Designing a helical minibinder against the conodipine-M alpha chain

The chemical problem at this site is how to cover a surface of mixed character. The target, the conodipine-M alpha chain from Littorina saxatilis, presents a helix and neighbouring loops in which aromatic and aliphatic side chains lie among polar and charged ones. A partner has to bury the greasy groups without leaving the polar ones unsatisfied. All structures and binding effects described here are computed, not measured.

Target sequence: MRLLLLLCLLCMAVWRVDGNCGTVRPNGCSNYGVFTEFEHIFTRACNWHDICYGCARHSRQSCDEHFHRNLLAACRWHYRGYRFHSTRNMCETHANAYRLGVNTFGWLHYNSNKPWFCRGLLSILPGCH

Starting binder sequence: DMPGLSPSERAAYRERLRKMLQRLQANEQKLKDAIELVKAELKEVQSSPDADSEAGRQEIRNLKELIAKIKALIEVIRQAQRQVKEELAQ

Predicted starting complex, target first:
């Protein structure tokens, strides 16, 4: 009895270590797999958006609005400075495409049910950002 | 990105831009194909006996909205293509 209960608790804790805090994987930013050029600087925004969808942290529309702002901020930070003006503009246009992509197709991945492991301290574990 | 690059760095940058343009063009075509699939579904729903029901009218509205959203995404992809072409022309 105690061993089985302990194994259940350990399975629940280890479940979140897989980096699947919801139904969407960390690199699930792609819609039709369209944009790899800036994925390396969008990873944090994508991971946040995956958690927002998988845990219903906000409405789907609000998740997408926060996503867009986070993507634009990443472009503006990583390509700060006058010499990067062209690359920054291309980055921001890709951010706009990402937002429209998730707005168009994201309903397939949005989890309106809030899983138990998405509440409290478990939502701040590595791999759930 | 252009200022201060060596000739080899500039060539590498231009190669990245050409690959980006190719991917954007391929993605535009995929979305055009998706529009044709949604248009075919819209035509089938519009021809069904239930097209005049509230459920049928709602499905028609949803399919039309989906087409409009995909077209908007294509326009942003075309803007990205123009930006890449302008950079390649310099």
């Amino acid at each position: 009895m105690r061993l089985l209960l302990l194994l259940c608790l350990l399975c629940m804790a280890v479940w979140r270590v897989d980096g699947n805090c919801g139904t969407v994987r960390p690199n699930g930013c792609s819609n039709y797999g369209v944009f790899t050029e800036f994925e390396h600087i969008f990873t944090r925004a994508c991971n946040w958006h995956d958690i927002c969808y998988g845990c219903a942290r906000h409405s789907r529309q609000s998740c997408d609005e926060h996503f867009h702002r986070n993507l634009l901020a990443a472009c503006r930070w990583h390509y700060r400075g006058y010499r990067f003006h062209s690359t920054r503009n291309m980055c921001e246009t890709h951010a706009n495409a990402y937002r429209l992509g998730v707005n168009t197709f994201g309903w397939l991945h949005y989890n309106s049910n809030k899983p138990w492991f998405c509440r409290g301290l478990l939502s701040i574990l590595p791999g759930c950002h | 990105d252009m200022p201060g690059l060596s000739p080899s760095e500039r060539a590498a940058y231009r190669e990245r831009l050409r690959k980006m343009l190719q991917r954007l063009q391929a993605n535009e075509q995929k979305l055009k194909d998706a529009i044709e699939l949604v248009k075919a579904e819209l035509k089938e729903v519009q021809s069904s006996p239930d097209a005049d029901s509230e459920a049928g009218r709602q499905e028609i509205r949803n399919l039309k909205e989906l087409i409009a959203k995909i077209k908007a995404l294509i326009e942003v992809i075309r803007q990205a293509q123009r930006q890449v072409k302008e950079e390649l022309a310099q």

The binder has 90 residues and meets the target mainly through two helices. Each candidate is made from the best design so far, called the reference, and compared with it. Changes always refer to binder residues.

1. Val76Ala shortens a side chain on the second helix that rests against the target's Asn96, Ala97 and Leu100. One would expect this variant to bind more weakly than the reference, which stays in place. It has no reliably modelled pose, but removing two methyl groups probably leaves this patch of the target helix poorly covered.

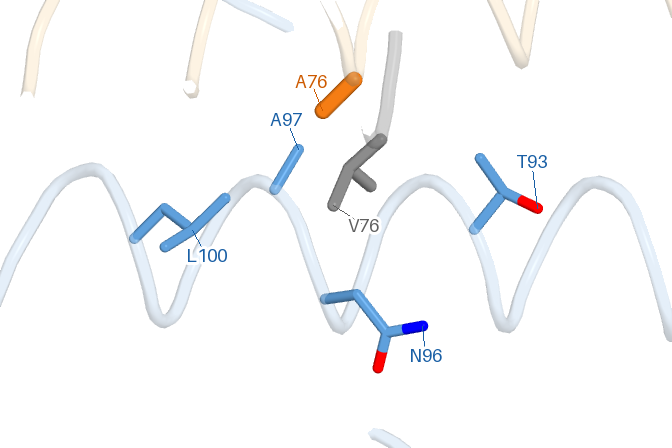
Val76Ala near the target's Thr93, Asn96, Ala97 and Leu100, with the old side chain gray, the new one orange and target residues blue. Here and below, any dashes link polar atoms that lie close in one sampled model; the text counts only contacts that most of the models share.

2. Met20Ala trims a first-helix residue that lies against the target's Glu37, Phe38 and His94. The predicted interface is far worse than that of the reference, and the change is dropped. The variant's placement is uncertain. Methionine spans a target loop and the target helix here, and alanine presumably reaches too little of either.

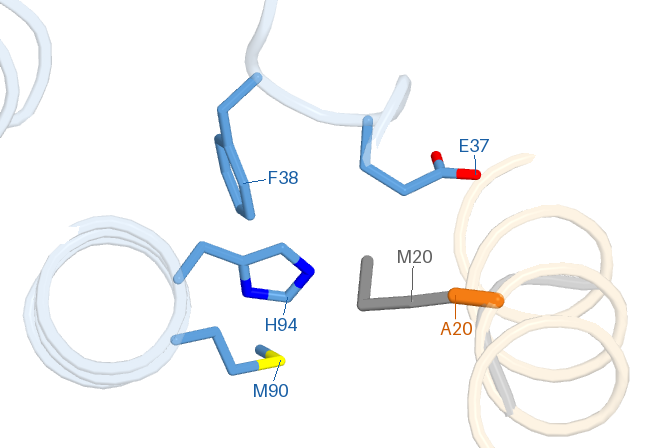
Met20Ala laid onto the earlier design's pose, with the target's Glu37, Phe38, Met90 and His94.

3. Ala34Ile enlarges a first-helix residue that has no consistent contact with the target. The binder bearing it outperforms the reference in the prediction and takes its place. The isoleucine meets the target's Leu10. Binder Pro3 and Glu41 also pick up the target's Arg83 and Leu3, respectively, while binder Ala80 eases away from target Thr93. Extra hydrophobic burial is the likely benefit.

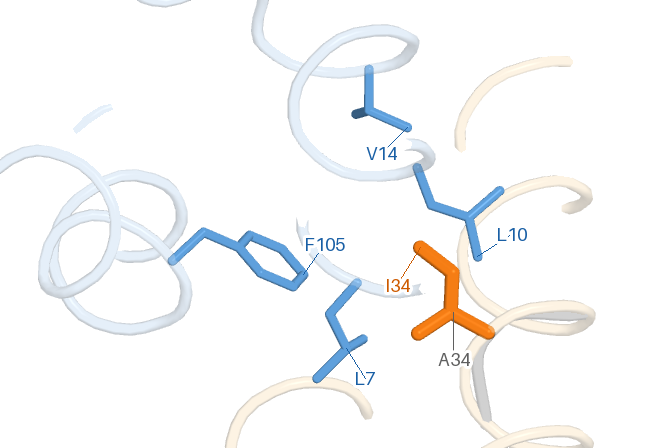
Ala34Ile, with the old binder laid onto the new pose, near the target's Leu7, Leu10, Val14 and Phe105.

4. Ala80Ile adds bulk on the second helix, where alanine only grazes the target's Thr93 and His94. Applied to this binder, the change is predicted to be detrimental, and it is not kept. No dependable pose emerges. The gap may simply be too narrow for a branched side chain.

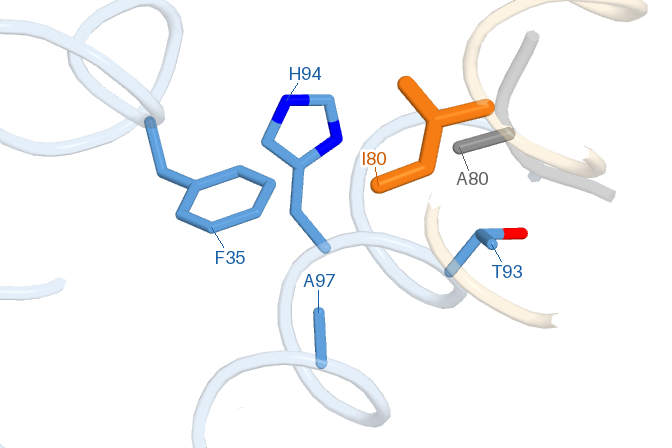
Ala80Ile with the target's Phe35, Thr93, His94 and Ala97.

5. Met20Ile puts a branched residue in place of the methionine, which in the current reference leans on the target's Glu37. One would expect much weaker binding, so methionine stays. The model cannot place this variant with confidence. Taken with the alanine result, this suggests that hydrophobicity is not enough and that the position needs methionine's length and flexibility.

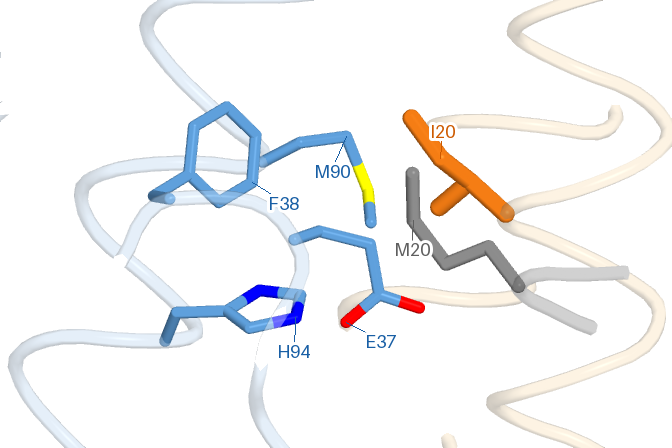
Met20Ile with the target's Glu37, Phe38, Met90 and His94.

6. Arg16Trp replaces a first-helix arginine that lies along the target's Glu37 and forms a salt bridge with it. The interface is likely better than before, and this candidate becomes the reference. Tryptophan contacts both Glu37 and Phe38 of the target. Binder Met20, Leu24 and Ile77 gain contacts with the target's Met90, His94 and Phe35, respectively, while binder Glu41 loses target Leu3. A broad ring beside Phe38 plausibly contributes more than an ion pair that must compete with water.

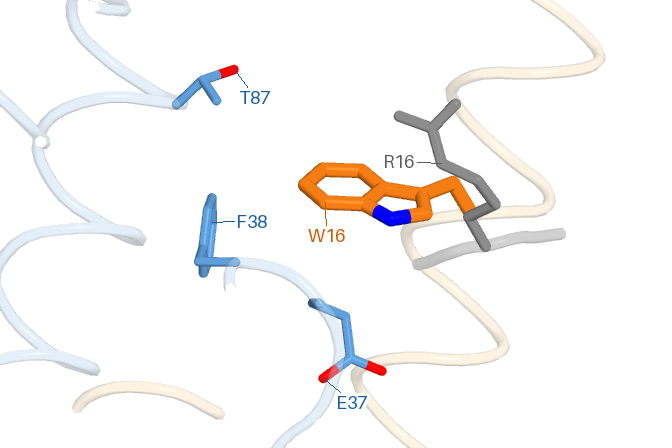
Arg16Trp with the target's Glu37, Phe38 and Thr87.

7. Gln83Met alters a second-helix residue that touches the target's Asn89 and Met90 and hydrogen-bonds to its Thr93. The resulting binder is computed to underperform the reference by a wide margin and is set aside. Its pose is unresolved. Methionine is about as long as glutamine but lacks the amide, so the lost hydrogen bond is the natural suspect.

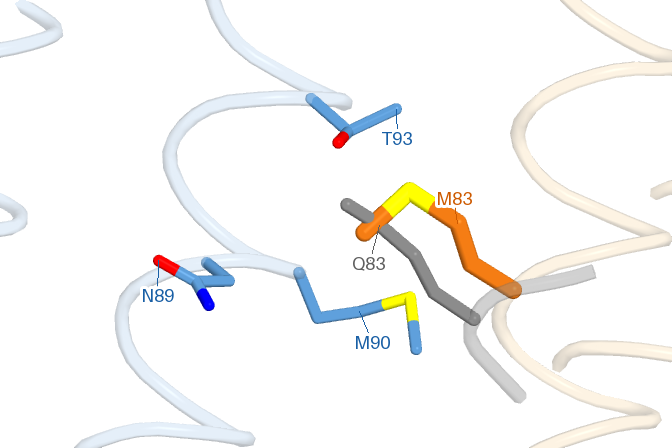
Gln83Met with the target's Asn89, Met90 and Thr93.

8. Asp1Gln removes the side-chain charge from the binder's first residue, which brushes the target's Arg83, His85 and Ser86. The change is predicted to be neutral for binding, and the reference is unchanged. Gln1 makes a backbone hydrogen bond to target Ser86, but such a bond at a presumably mobile chain end may be worth little.

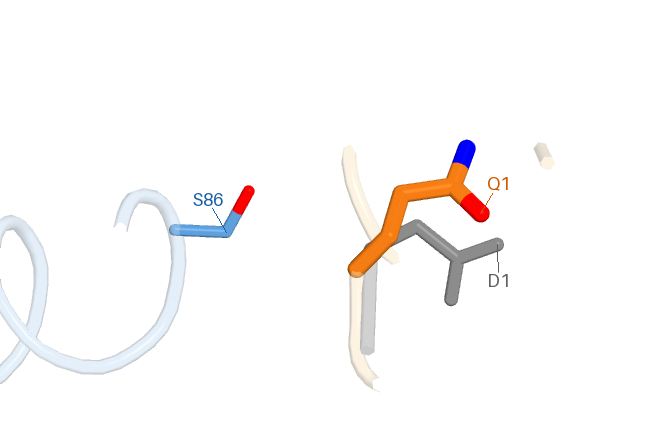
Asp1Gln with the target's Ser86.

9. Ala72Asn, Gln83Leu and Glu87Met come together on the second helix. Ala72 skims the target's Leu100, Gln83 touches target Asn89 and Met90 and bonds to Thr93, and Glu87 hydrogen-bonds to target Ser86. One would expect this candidate to bind far more weakly, and it goes no further. There is no trustworthy pose, and the blame cannot be divided. Losing the polar partners of both target hydroxyls is one plausible cause.

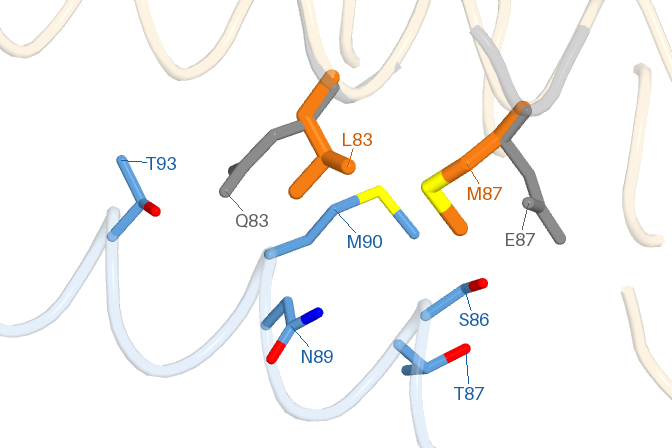
Gln83Leu and Glu87Met laid onto the earlier design's pose, with the target's Ser86, Thr87, Asn89, Met90 and Thr93.

10. Ile77Val takes a single carbon from a second-helix residue that sits against the target's Phe35. The modelled interface is much worse, so isoleucine is retained. Valine still reaches Phe35, and binder Asp1 gains a hydrogen bond to target Ser86, but binder Leu31 loses target Phe105 and binder Leu73 loses target Leu100. The shorter side chain seems to loosen the surrounding hydrophobic cluster.

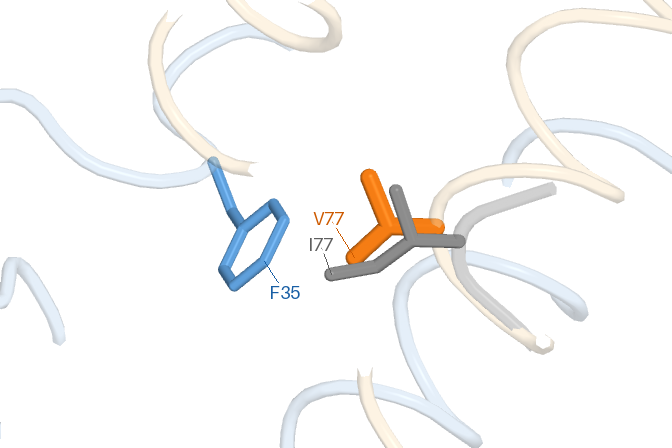
Ile77Val with the target's Phe35.

11. Met20Ala and Glu44Lys on the first helix are combined with Ala80Leu on the second. Met20 now contacts the target's Glu37, Phe38, Met90 and His94, Glu44 has no stable partner, and Ala80 touches target Thr93. This binder falls far short of the reference in the prediction and is discarded. Its docking is uncertain. Met20Ala was very costly alone and could suffice as an explanation, so we learn little about the other two changes.

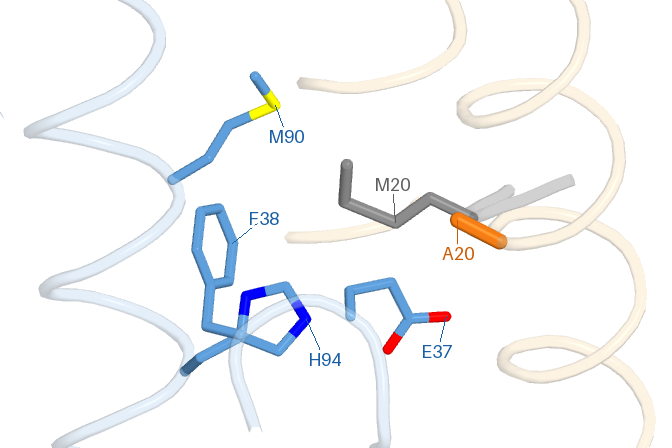
Met20Ala with the target's Glu37, Phe38, Met90 and His94.

12. Leu73Arg introduces a charge on the second helix, where leucine nestles against the target's Ala97 and Leu100. The change is predicted to be severely detrimental and is not carried forward. No convincing pose is found. A guanidinium group would probably pay heavily for shedding its water in such a nonpolar spot, and it may also be too large.

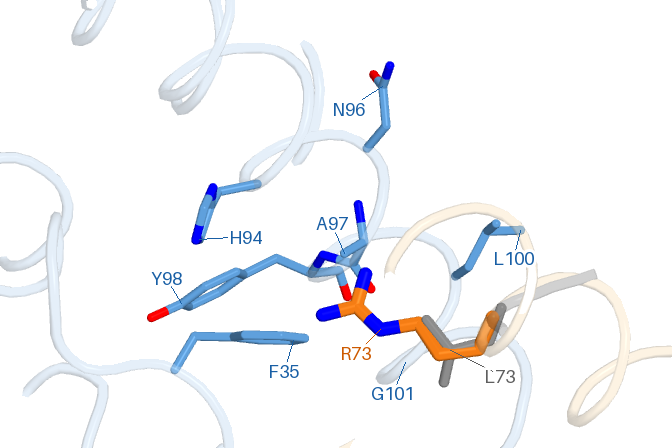
Leu73Arg laid onto the earlier design's pose, with target residues including Phe35, Ala97, Leu100 and Gly101.

13. Arg23Asn on the first helix arrives with Glu59Lys and Ile70Thr on the second. Arg23 hydrogen-bonds to the target's Thr36 and pairs with its Glu37, Glu59 makes no lasting contact, and Ile70 lies against target Phe105. One would expect tighter binding than with the reference, and all three changes are carried forward. Asn23 touches and hydrogen-bonds to target Glu37, Lys59 stays clear, and Thr70 only grazes target Thr104 and Phe105. Binder Ile34 and Leu66 now reach Phe105, and binder Lys69 bonds to target Asn103, although binder Met20 loses target Met90. Repacking around Phe105 may help, but no single change can be credited.

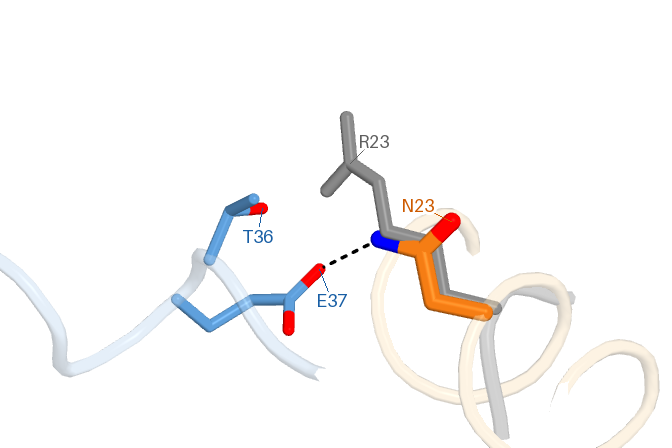
Arg23Asn with the target's Thr36 and Glu37.

14. Asn27Tyr replaces a first-helix residue that touches the target's Val34 and Phe35 and hydrogen-bonds to the Val34 backbone. The interface is likely far worse than that of the reference, so asparagine stays. Tyrosine contacts the target's Met12, Val34 and Phe35, but the hydrogen bond disappears and the binder shifts. Binder Pro3 loses target Arg83, and binder Tyr13 loses its bond to target Thr87. The small amide apparently fixes the binder's position in a way the ring cannot.

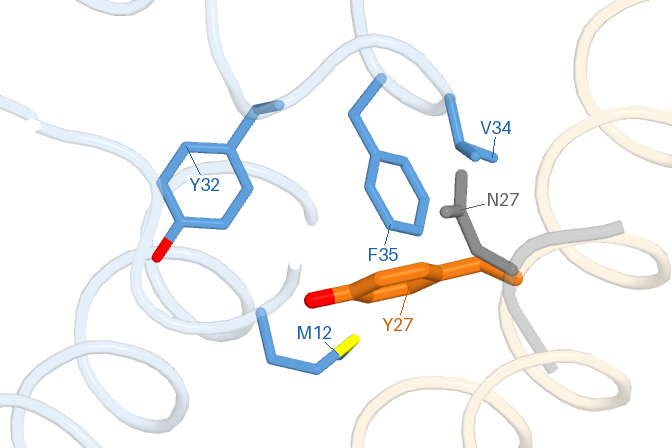
Asn27Tyr with the target's Met12, Tyr32, Val34 and Phe35.

15. Asp1Gln, Leu73Ile and Gln83Met are made together. Asp1 now has no regular partner, Leu73 rests on the target's Ala97 and Leu100, and Gln83 touches target Met90 and bonds to Thr93. In the prediction this binder badly underperforms the reference, and it is dropped. Gln1 brushes target Arg83 and Ser86, Ile73 keeps target Leu100 but trades Ala97 for Thr104, and Met83 lies against target Asn89, Met90 and Thr93 without a hydrogen bond. Binder Ile34 and Lys69 lose target Phe105 and Asn103, while binder Glu41 and Glu87 gain target Leu3 and Met90. Gln83Met, already harmful alone, is a likely contributor, and the effect of Leu73Ile cannot be separated.

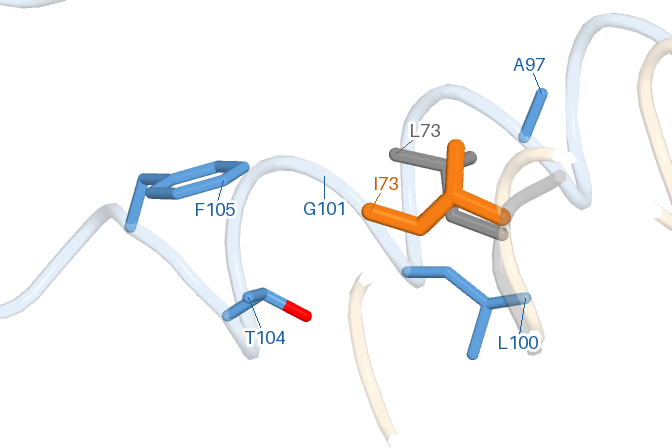
Leu73Ile with the target's Ala97, Leu100, Gly101, Thr104 and Phe105.

16. Asp1Gln is made alone on the current reference, whose first residue has no persistent target contact. It is predicted to be neutral and is not adopted. The backbone hydrogen bond to target Ser86 appears again, suggesting once more that it adds little.

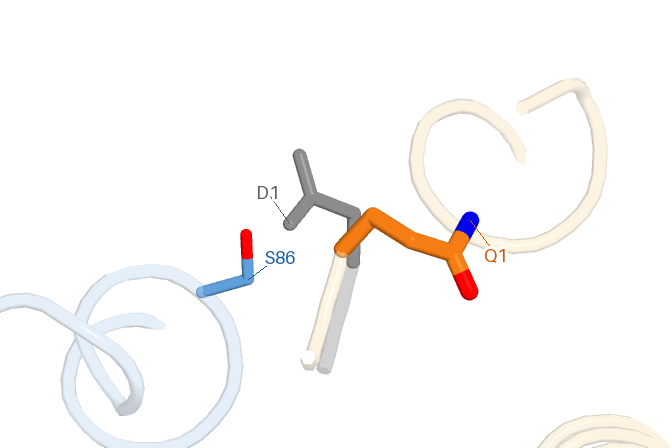
Asp1Gln with the target's Ser86.

17. Gln22Ala shortens a first-helix residue with no sustained target contact. One would expect this variant to bind about as tightly as the reference, which is retained. Alanine also stays clear of the target, and binder Glu41 gains target Leu3 to no evident effect. The position probably faces solvent.

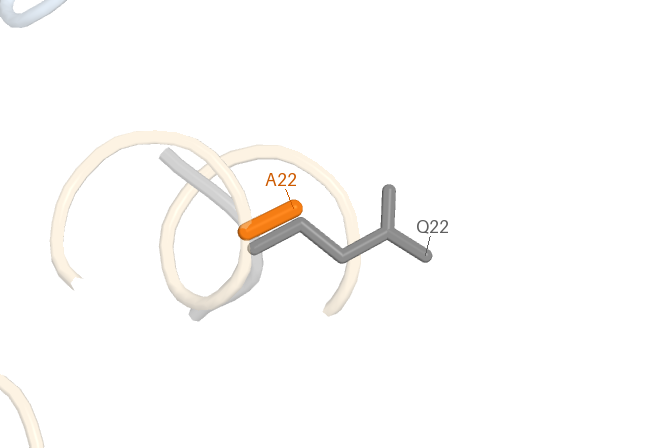
Gln22Ala, with no target residue close enough to be drawn.

The best design is candidate 13, which carries Arg16Trp, Arg23Asn, Ala34Ile, Glu59Lys and Ile70Thr. Its interface is confidently modelled and is predicted to be far better than the starting one.

Final binder sequence: DMPGLSPSERAAYREWLRKMLQNLQANEQKLKDIIELVKAELKEVQSSPDADSEAGRQKIRNLKELIAKTKALIEVIRQAQRQVKEELAQ

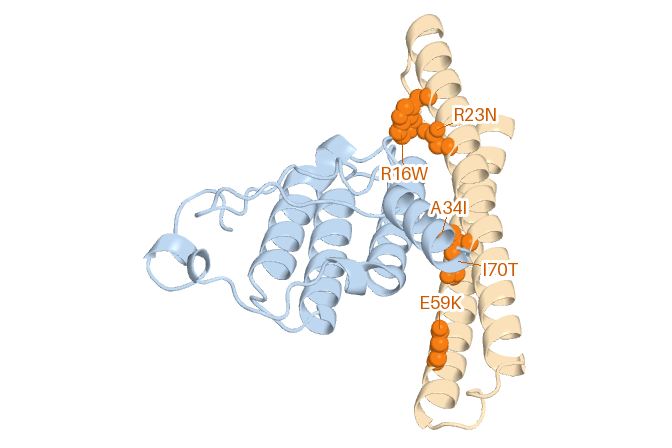
The final complex, with the target pale blue, the binder pale orange and side chains that differ from the start as orange spheres.

The predictions favor a closely fitted hydrophobic face. On the binder's first helix, that means a large aromatic at 16 and a long, flexible methionine at 20 against the target's Glu37 and Phe38, plus isoleucine at 34, which ends up beside target Phe105. On the second helix, Leu73 and Val76 should cover the target's Ala97 and Leu100, Ile77 should meet its Phe35, and position 80 is best kept small.

They also favor neutral amides at the polar anchors, with binder Asn27 bonded to the target's Val34 backbone and binder Gln83 to its Thr93. Binder Asn23 bonds to target Glu37, though its own contribution is not isolated, and salt bridges to that glutamate appear dispensable. The changes tried at binder positions 1 and 22 make little predicted difference. What the predictions warn against is shrinking the fitted side chains at 20, 76 and 77, branching at 20 or 80, burying a charge at 73, and exchanging the amides at 27 and 83 for more hydrophobic groups.